# Editing an antibody interface on a bacterial imine deaminase

## The site and the starting design

The target was a reactive intermediate/imine deaminase from a Marinimicrobia bacterium. The binder was an antibody Fv, with a heavy chain (HC) and a light chain (LC). Structures and changes in binding alike were computed with a predictive model; nothing was measured at the bench.

Target sequence: MPKEVHHPAGSHVAGPYSPAVSAGDLVFTAGQVPLDPETGKLVEGDFKTRVRQTLDNLSNLLQSAGSSMDQAVKVTVYLTDLSRFAEINKVFSDYFPKEPPARSAVQVSKLPLDADIEIECIAVRKK

Starting design: VH: EVQLVESGGGLVQPGGSLRLSCAASGFTFRVFAMHWVRQAPGKGLEWVAVIRAEFGVTAYADSVKGRFTISADTSKNTAYLQMNSLRAEDTAVYYCARGRIYIRSPLKYWGQGTLVTVSS VL: DIQMTQSPSSLSASVGDRVTITCRASQDISDELAWYQQKPGKAPKLLIYSASSLQSGVPSRFSGSGSGTDFTLTISSLQPEDFATYYCQQYDDLPLTFGQGTKVEIK

Predicted structure:
Amino acid sequence: MPKEVHHPAGSHVAGPYSPAVSAGDLVFTAGQVPLDPETGKLVEGDFKTRVRQTLDNLSNLLQSAGSSMDQAVKVTVYLTDLSRFAEINKVFSDYFPKEPPARSAVQVSKLPLDADIEIECIAVRKK
Amino acid sequence: EVQLVESGGGLVQPGGSLRLSCAASGFTFRVFAMHWVRQAPGKGLEWVAVIRAEFGVTAYADSVKGRFTISADTSKNTAYLQMNSLRAEDTAVYYCARGRIYIRSPLKYWGQGTLVTVSS
Amino acid sequence: DIQMTQSPSSLSASVGDRVTITCRASQDISDELAWYQQKPGKAPKLLIYSASSLQSGVPSRFSGSGSGTDFTLTISSLQPEDFATYYCQQYDDLPLTFGQGTKVEIK
Repeated sequence: MPKEVHHPAGSHVAGPYSPAVSAGDLVFTAGQVPLDPETGKLVEGDFKTRVRQTLDNLSNLLQSAGSSMDQAVKVTVYLTDLSRFAEINKVFSDYFPKEPPARSAVQVSKLPLDADIEIECIAVRKK
Repeated sequence: EVQLVESGGGLVQPGGSLRLSCAASGFTFRVFAMHWVRQAPGKGLEWVAVIRAEFGVTAYADSVKGRFTISADTSKNTAYLQMNSLRAEDTAVYYCARGRIYIRSPLKYWGQGTLVTVSS
Repeated sequence: DIQMTQSPSSLSASVGDRVTITCRASQDISDELAWYQQKPGKAPKLLIYSASSLQSGVPSRFSGSGSGTDFTLTISSLQPEDFATYYCQQYDDLPLTFGQGTKVEIK
């Protein structure tokens, strides 16, 4: 399967990786953190606000790769505090209101930029 | 540059019908939630309806349920508000607005508004 | 439905004054509150989202604070162009609801 790399304009890449890569019908995203695309810094506010920003960043990336949130098949959520799991569910019901993707959620000790959440996704590409 | 342009307002008798249009550009229309918000003359803002075309999700204010239908034509990047059984209290400027991709969001982009007058 | 109560309903102030407008929600809405400015004959303009986050292009004299049920919009030094009506809006749940508005008049 041919590999395609996707670099959306204005993406924040802090190392030797691609924001998204497709292989055949599948798109694989790099982990998204709650960066404000206008400032390049993590958004402030409560945890739900950071989850929403992270999912917005994911949606934007999927669109640039020829996919969308309704075509997500797997989402992996990395948290520094799993006790906040219920807050994720409320936000996810907004972002995936029908036929939600498969999901894993796992607690980790530390995330890039000292973020408290990171989300990566596998989606089906439209073609 | 996001742009929203409402059209279709006018004078209509009580019990009548009217269809409003919101032509959108500058973003991936299918992905974002599109809202209608109205403002009666001299009054505050009242949310009316939302559609998220990507998932086929709609919701309505109780004051308009059963009478108004929100829809979208993604091939034309246009949202619609079909208003039936109009009443005098539906008289307002109707704005379309775009929030984030989810339906419970702040409303960053607004059209200019279109006036609907319901008068006998 | 979540009721949003703004105070005051109107106020008069001079250029340079600090202006404070409050908004109270009938239940906990976390930080899911926005503030809008509306001038006569114009659509509302988003000023603040997430209770305290300043929208791009909005002057820094505007600030927001609060969480839960009590929220405040502050204009640190009122300017002539700030003469308008201000609305708060919650987006924690549907229906989205707005406060009744606060008209700011310049003396």

Residues are numbered sequentially along each chain.

The site posed a mixed chemical problem. Its helices offered charges of both signs (Lys48, Arg52, Asp56, Lys90, Asp94) among polar Ser59, Asn60 and Gln63. Beside them, a loop carrying Met69, Asp70, Phe96, Pro97 and Lys98 supplied greasy surface edged with charge. A binder therefore had to match charges closely while burying something nonpolar.

In the starting model, HC Phe55 covered the greasy loop, HC Arg52 and HC Glu54 hydrogen-bonded to the target's backbone, and HC Arg104 paired with target Asp94. On the light chain, Glu32 and Asp92 faced target lysines. Each variant below was built on the current template, which was replaced only when a variant ranked higher.

## HC p.Gly56Asp with HC p.Ile101Lys

The first variant carried two edits. In CDR-H2, HC Gly56 made a backbone hydrogen bond to target Lys98. In CDR-H3, HC Ile101 packed against target Met69 and Tyr95.

The pair was predicted to strengthen binding by a large margin, and it became the new template. HC Asp56 kept the backbone hydrogen bond. HC Lys101 left the greasy contacts for a polar patch, where its side chain hydrogen-bonded to the backbone of target Asp56 and to target Asn60, and packed on target Asp56 and Ser59. A positive lysine probably suited the surroundings of a negative aspartate better than isoleucine did, though the two edits were not separated.

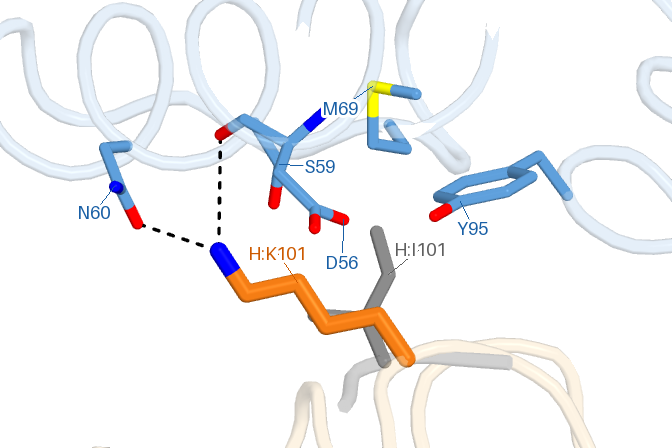
Close-up of HC p.Ile101Lys, with the old side chain in gray, the new one in orange and target Asp56, Ser59, Asn60, Met69 and Tyr95 in blue. These views use one predicted model apiece and draw its polar contacts as dashes; only those that persist from model to model count as bonds in the text.

## HC p.Arg52Trp

HC Arg52, in CDR-H2, reached the target with its side chain, hydrogen-bonding to the backbone of Asp94 and Tyr95 and packing on Tyr95. The edit put a large, neutral aromatic in its place.

The predicted effect was strongly negative, so the template stayed as it was. The model did not place the new tryptophan reliably enough for its contacts to be read. A likely reason is that tryptophan lacks the charge and hydrogen-bonding capacity of arginine.

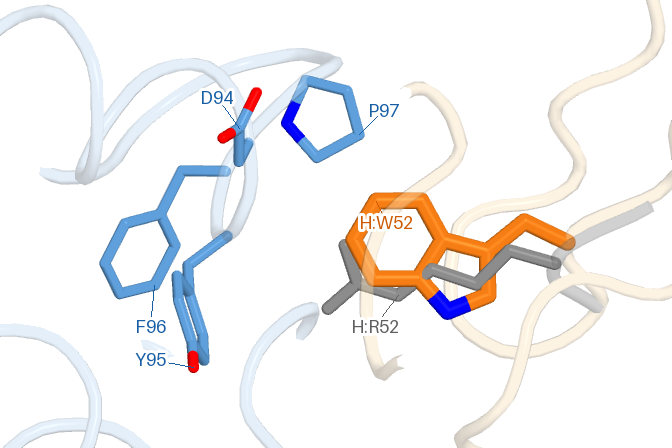
Close-up of HC p.Arg52Trp near target Asp94, Tyr95, Phe96 and Pro97.

## HC p.Phe55Leu

HC Phe55, also in CDR-H2, packed on target Met69, Asp70, Tyr95, Phe96 and Pro97. Leucine kept the nonpolar character but gave up the aromatic ring.

This variant ranked far lower than the template, which was retained. Its interface was not modelled with confidence, so no replacement contacts can be described. The smaller, non-aromatic side chain probably filled the greasy surface less well.

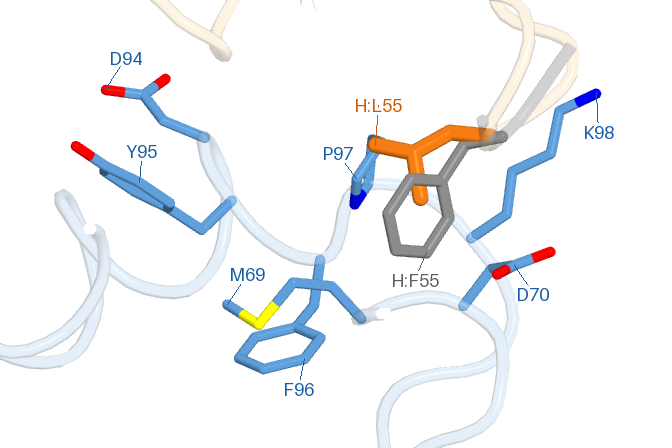
Close-up of HC p.Phe55Leu, the variant laid onto the earlier design's pose, with target Met69, Asp70, Asp94, Tyr95, Phe96, Pro97 and Lys98.

## HC p.Ile103Leu

HC Ile103 sat in CDR-H3 without a steady contact to the target. The edit exchanged it for leucine, a side chain of the same size and polarity but different branching.

A predicted gain followed, and the variant became the template. HC Leu103 did not touch the target steadily either. Elsewhere, HC Phe55 gained a backbone hydrogen bond to target Lys98 but lost its packing on target Tyr95, while HC Asp56 lost its own backbone hydrogen bond to Lys98. These mixed changes do not explain the gain.

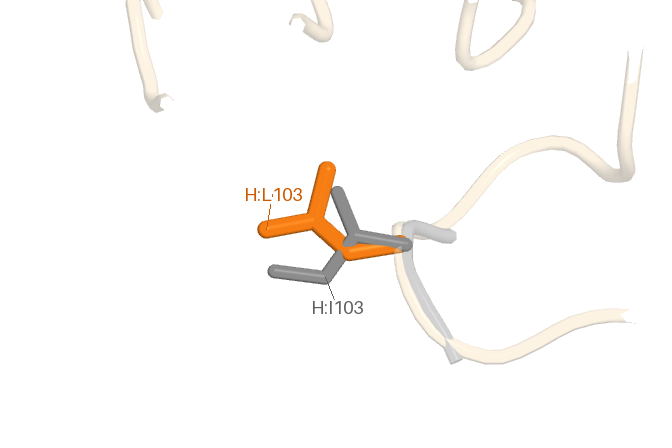
Close-up of HC p.Ile103Leu, with no target residue close enough to be drawn.

## HC p.Arg52Leu

Position 52 was edited again, this time to a smaller nonpolar residue. In the template, the side chain of HC Arg52 still hydrogen-bonded to the backbone of target Asp94 and Tyr95.

The edit was predicted to weaken binding, plainly though not drastically, and was not kept. HC Leu52 only grazed target Pro97. HC Phe55 regained packing on target Tyr95, but HC Lys101 lost its hydrogen bond to the backbone of target Asp56. Leucine's side chain cannot hydrogen-bond, which probably accounts for much of the loss.

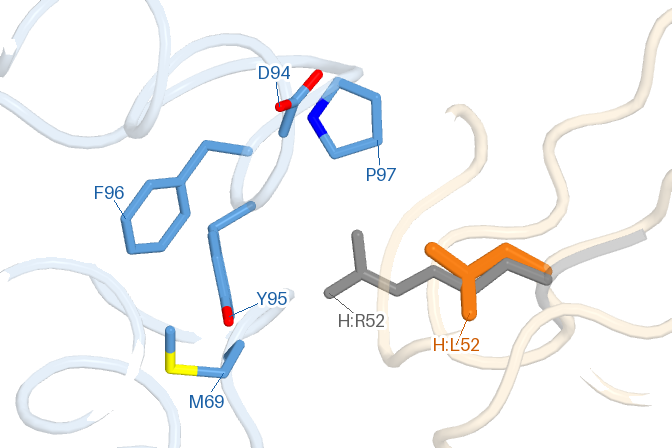
Close-up of HC p.Arg52Leu near target Met69, Asp94, Tyr95, Phe96 and Pro97.

## HC p.Glu54Ile

HC Glu54, in CDR-H2, packed on target Ser68, Met69 and Asp70, and its side chain hydrogen-bonded to the backbone of Met69. It also sat near the like charge of target Asp70. Isoleucine removed both the charge and the hydrogen bonding.

The predicted loss was large, and the template was unchanged. No trustworthy contacts could be read for HC Ile54. The missing hydrogen bond probably mattered more than relief from the nearby negative charge.

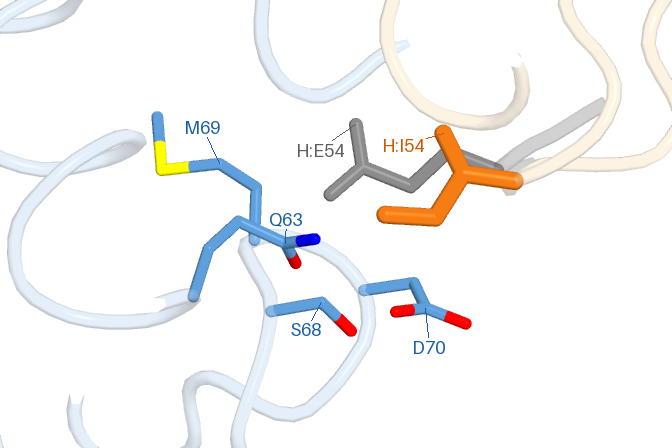
Close-up of HC p.Glu54Ile, the variant laid onto the earlier design's pose, with target Gln63, Ser68, Met69 and Asp70.

## HC p.Arg30Ser with HC p.Arg104His

This variant altered two arginines. HC Arg30, in CDR-H1, hydrogen-bonded to target Ser68 and formed a salt bridge with target Asp70, with target Lys126 a like charge nearby. HC Arg104, in CDR-H3, formed a salt bridge with target Asp94 while lying close to the like charges of target Arg52 and Lys90.

Together the edits ranked far lower, and neither was carried forward. The model gave no dependable placement for either new side chain. Weakened charge pairing with the target's aspartates is a plausible cause, but the shares of the two edits cannot be told apart.

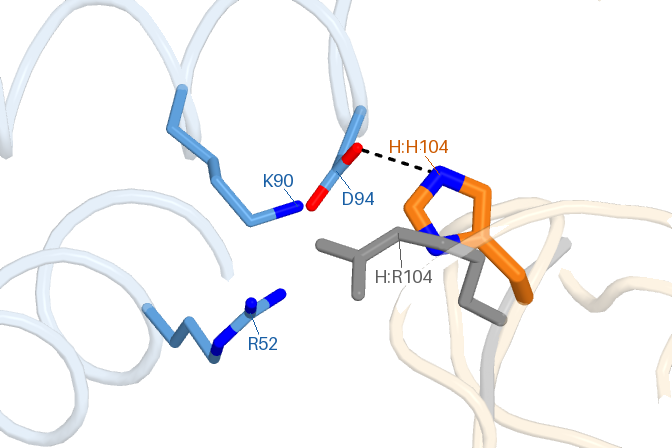
Close-up of HC p.Arg104His near target Arg52, Lys90 and Asp94.

## HC p.Tyr102Trp with HC p.Arg104Asp

Both edits fell in CDR-H3. HC Tyr102 hydrogen-bonded to target Arg52 and packed on target Arg52, Asp94 and Tyr95. HC Arg104 again contributed its salt bridge with target Asp94, and here its charge was reversed.

The predicted effect was heavily negative, and the template stood. The new side chains could not be located with confidence. An aspartate at HC 104 would be expected to repel target Asp94, although the tryptophan may also have contributed.

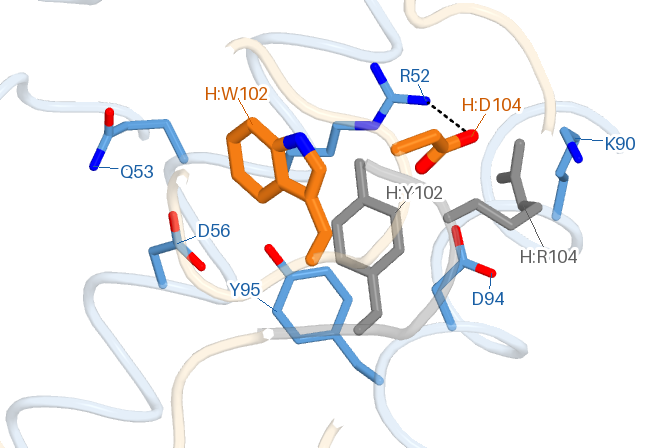
Close-up of HC p.Tyr102Trp and HC p.Arg104Asp near target Arg52, Gln53, Asp56, Lys90, Asp94 and Tyr95.

## HC p.Glu54Asp with HC p.Tyr102Val

HC Glu54 still packed on target Ser68, Met69 and Asp70 and hydrogen-bonded to the backbone of Met69. HC Tyr102 held target Arg52, Asp94 and Tyr95 as before. One edit shortened an acid; the other replaced an aromatic with a small nonpolar residue.

A large predicted loss resulted, so the template was kept. HC Asp54 touched only target Asp70, a like charge, and HC Val102 packed on Asp94 and Tyr95 but no longer on Arg52. Hydrogen bonds from HC Arg52, HC Phe55 and HC Lys101 to the target's backbone or side chains were also reduced. The shorter reach of both new side chains probably contributed.

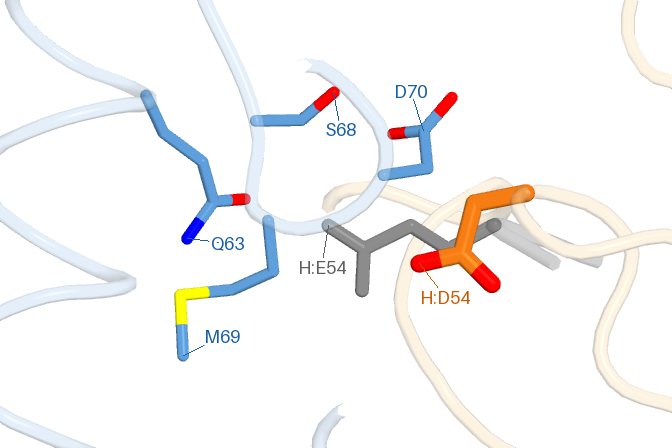
Close-up of HC p.Glu54Asp near target Gln63, Ser68, Met69 and Asp70.

## HC p.Val31Asn with HC p.Arg100Trp

HC Val31, in CDR-H1, packed on target Gln63. HC Arg100, in CDR-H3, lay near the like charge of target Arg52.

This pair, too, was predicted to weaken binding greatly, and the template remained. The binder settled in a different pose, with HC Asn31 against target Glu38 and HC Trp100 against target Glu44, Gly45 and Asp46. Because the whole arrangement moved, the contacts do not show which edit was responsible.

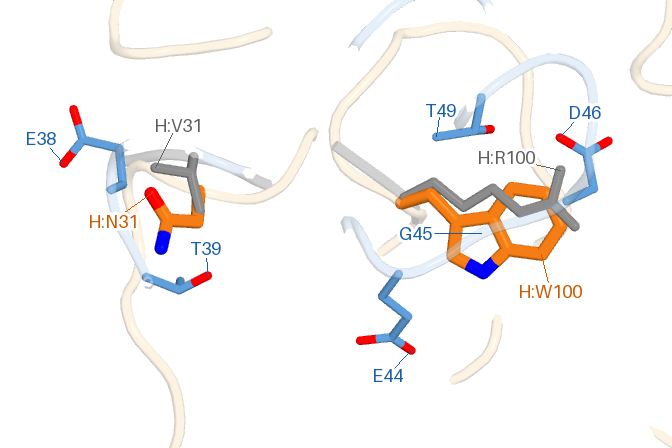
Close-up of HC p.Arg100Trp and HC p.Val31Asn, the old binder laid onto the new pose, with target Glu38, Thr39, Glu44, Gly45, Asp46 and Thr49.

## HC p.Phe55Trp

HC Phe55 packed on target Met69, Asp70, Phe96 and Pro97, and its backbone hydrogen-bonded to target Lys98. Tryptophan kept an aromatic side chain but made it larger.

The variant ranked far below the template and was set aside. Its contacts were too uncertain to describe. With leucine also predicted to be much worse here, phenylalanine's size seems to matter as well as its nonpolar character.

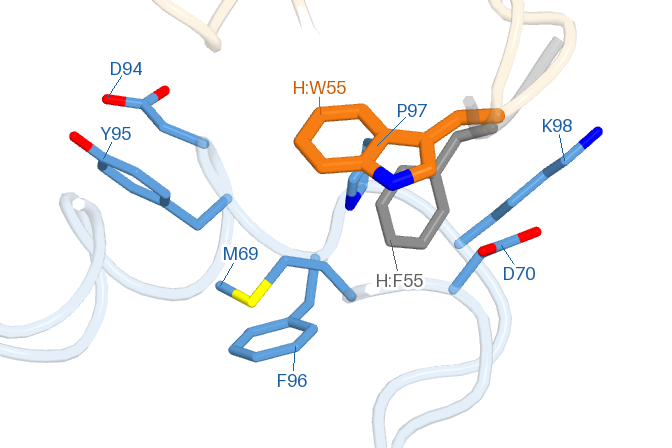
Close-up of HC p.Phe55Trp, the variant laid onto the earlier design's pose, with target Met69, Asp70, Asp94, Tyr95, Phe96, Pro97 and Lys98.

## HC p.Lys101Arg

HC Lys101 hydrogen-bonded through its side chain to the backbone of target Asp56 and to target Asn60. The edit preserved the positive charge in a larger side chain with more hydrogen-bonding capacity.

Binding was predicted to strengthen, and the template was updated. HC Arg101 formed a salt bridge with target Asp56, packed on Asp56 and Tyr95, and hydrogen-bonded to Ser59 and Asn60. Arginine's extra capacity for polar contacts probably suited this patch.

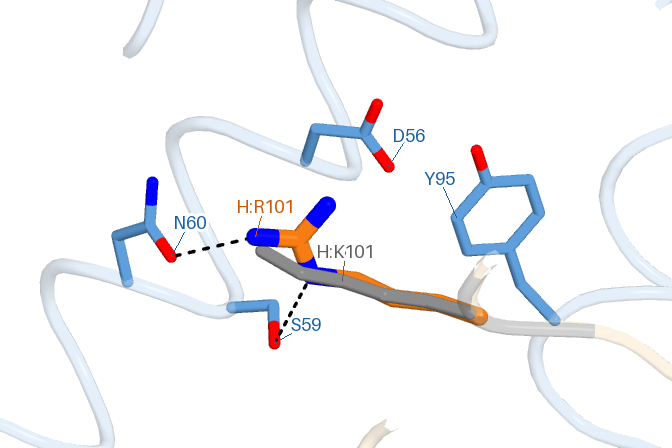
Close-up of HC p.Lys101Arg near target Asp56, Ser59, Asn60 and Tyr95.

## HC p.Tyr102Met with LC p.Ser30Asp

HC Tyr102 hydrogen-bonded to target Arg52 and packed on target Arg52, Asp94 and Tyr95. LC Ser30, in CDR-L1, made only marginal contact with target Lys48. The edits introduced a flexible nonpolar side chain on one chain and a negative charge on the other.

The combined variant ranked higher and became the template. HC Met102 packed on the same three target residues without the hydrogen bond, while LC Asp30 formed a salt bridge with target Lys48. HC Arg101 also gained packing on target Ser59. The new charge pair is a plausible source of the gain, but the edits were not tried separately.

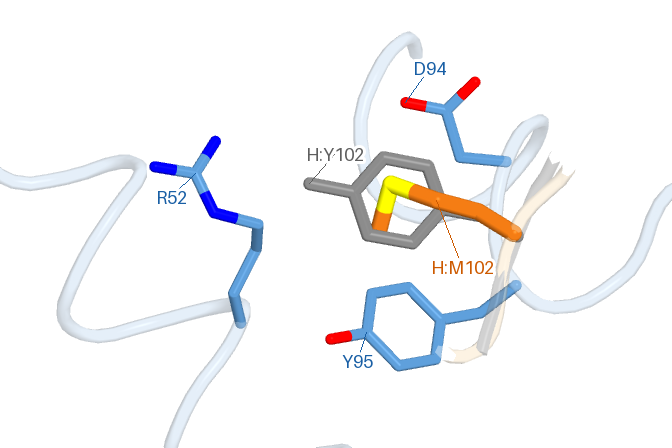
Close-up of HC p.Tyr102Met near target Arg52, Asp94 and Tyr95.

## HC p.Arg30Ser with HC p.Arg52Phe

HC Arg30 still paired with target Asp70 and hydrogen-bonded to target Ser68, near the like charge of target Lys126. HC Arg52 packed on target Tyr95 and hydrogen-bonded to the backbone of target Asp94 and Tyr95. Both arginines were replaced with neutral residues.

A plain predicted loss left the template in place. HC Ser30 had no steady target contact, and HC Phe52 packed on target Pro97. HC Arg100 gained a salt bridge with target Asp56, but HC Thr28 and HC Glu54 lost packing, and HC Phe55 lost its backbone hydrogen bond. Losing two positive side chains that held polar contacts probably outweighed the gains.

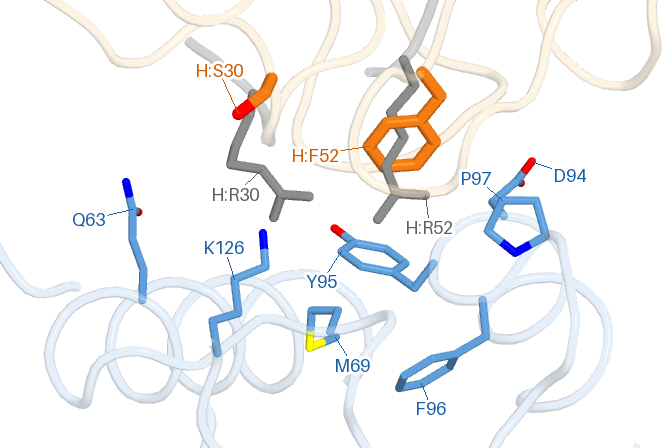
Close-up of HC p.Arg52Phe and HC p.Arg30Ser near target Gln63, Met69, Asp94, Tyr95, Phe96, Pro97 and Lys126.

## The final design

The highest-ranked design was therefore the template carrying HC Asp56, HC Arg101, HC Met102, HC Leu103 and LC Asp30. Its predicted binding was far stronger than that of the starting design.

Final design: VH: EVQLVESGGGLVQPGGSLRLSCAASGFTFRVFAMHWVRQAPGKGLEWVAVIRAEFDVTAYADSVKGRFTISADTSKNTAYLQMNSLRAEDTAVYYCARGRRMLRSPLKYWGQGTLVTVSS VL: DIQMTQSPSSLSASVGDRVTITCRASQDIDDELAWYQQKPGKAPKLLIYSASSLQSGVPSRFSGSGSGTDFTLTISSLQPEDFATYYCQQYDDLPLTFGQGTKVEIK

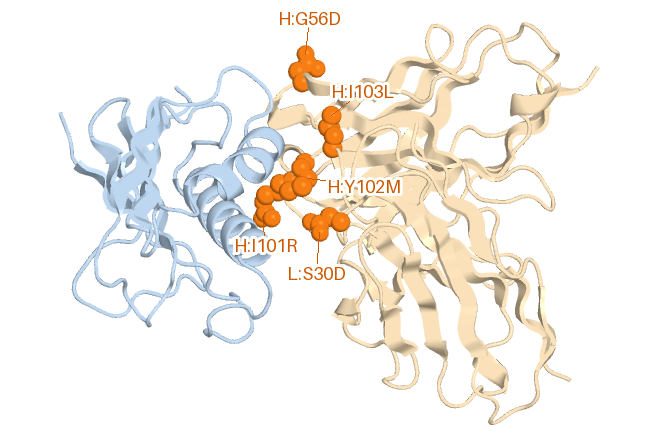
The whole final complex, with the target in pale blue, the binder in pale orange and the side chains that differ from the start as orange spheres.

## What this target wants from a binder

The predictions favored a nonpolar anchor surrounded by matched charges. HC 55 carried the anchor, and phenylalanine suited it: leucine and tryptophan, each tried alone, were both predicted to be much worse. HC 52 called for arginine, able to hydrogen-bond to the backbone of target Asp94 and Tyr95. Tryptophan and leucine ranked lower there on their own, as did phenylalanine in a pair.

At HC 54, glutamate was favored despite nearby target Asp70. Isoleucine alone was predicted to be much worse; aspartate also lost, but alongside another edit. HC 101 favored a long, positive side chain facing target Asp56, and arginine improved on lysine in a direct comparison.

Other lessons are less certain. Keeping arginine at HC 30 and HC 104, opposite target Asp70 and Asp94, looks prudent, though their replacements were tried only in pairs. At HC 102, methionine was accepted within a winning pair, while tryptophan and valine appeared only in losing ones. An acid at LC 30 fits target Lys48, but shares its credit with that methionine. The gain from leucine at HC 103 remains unexplained by contacts.

Overall, the predictions advise against trading the arginines that face this site for neutral side chains, placing a negative charge opposite target Asp94, or resizing the aromatic anchor.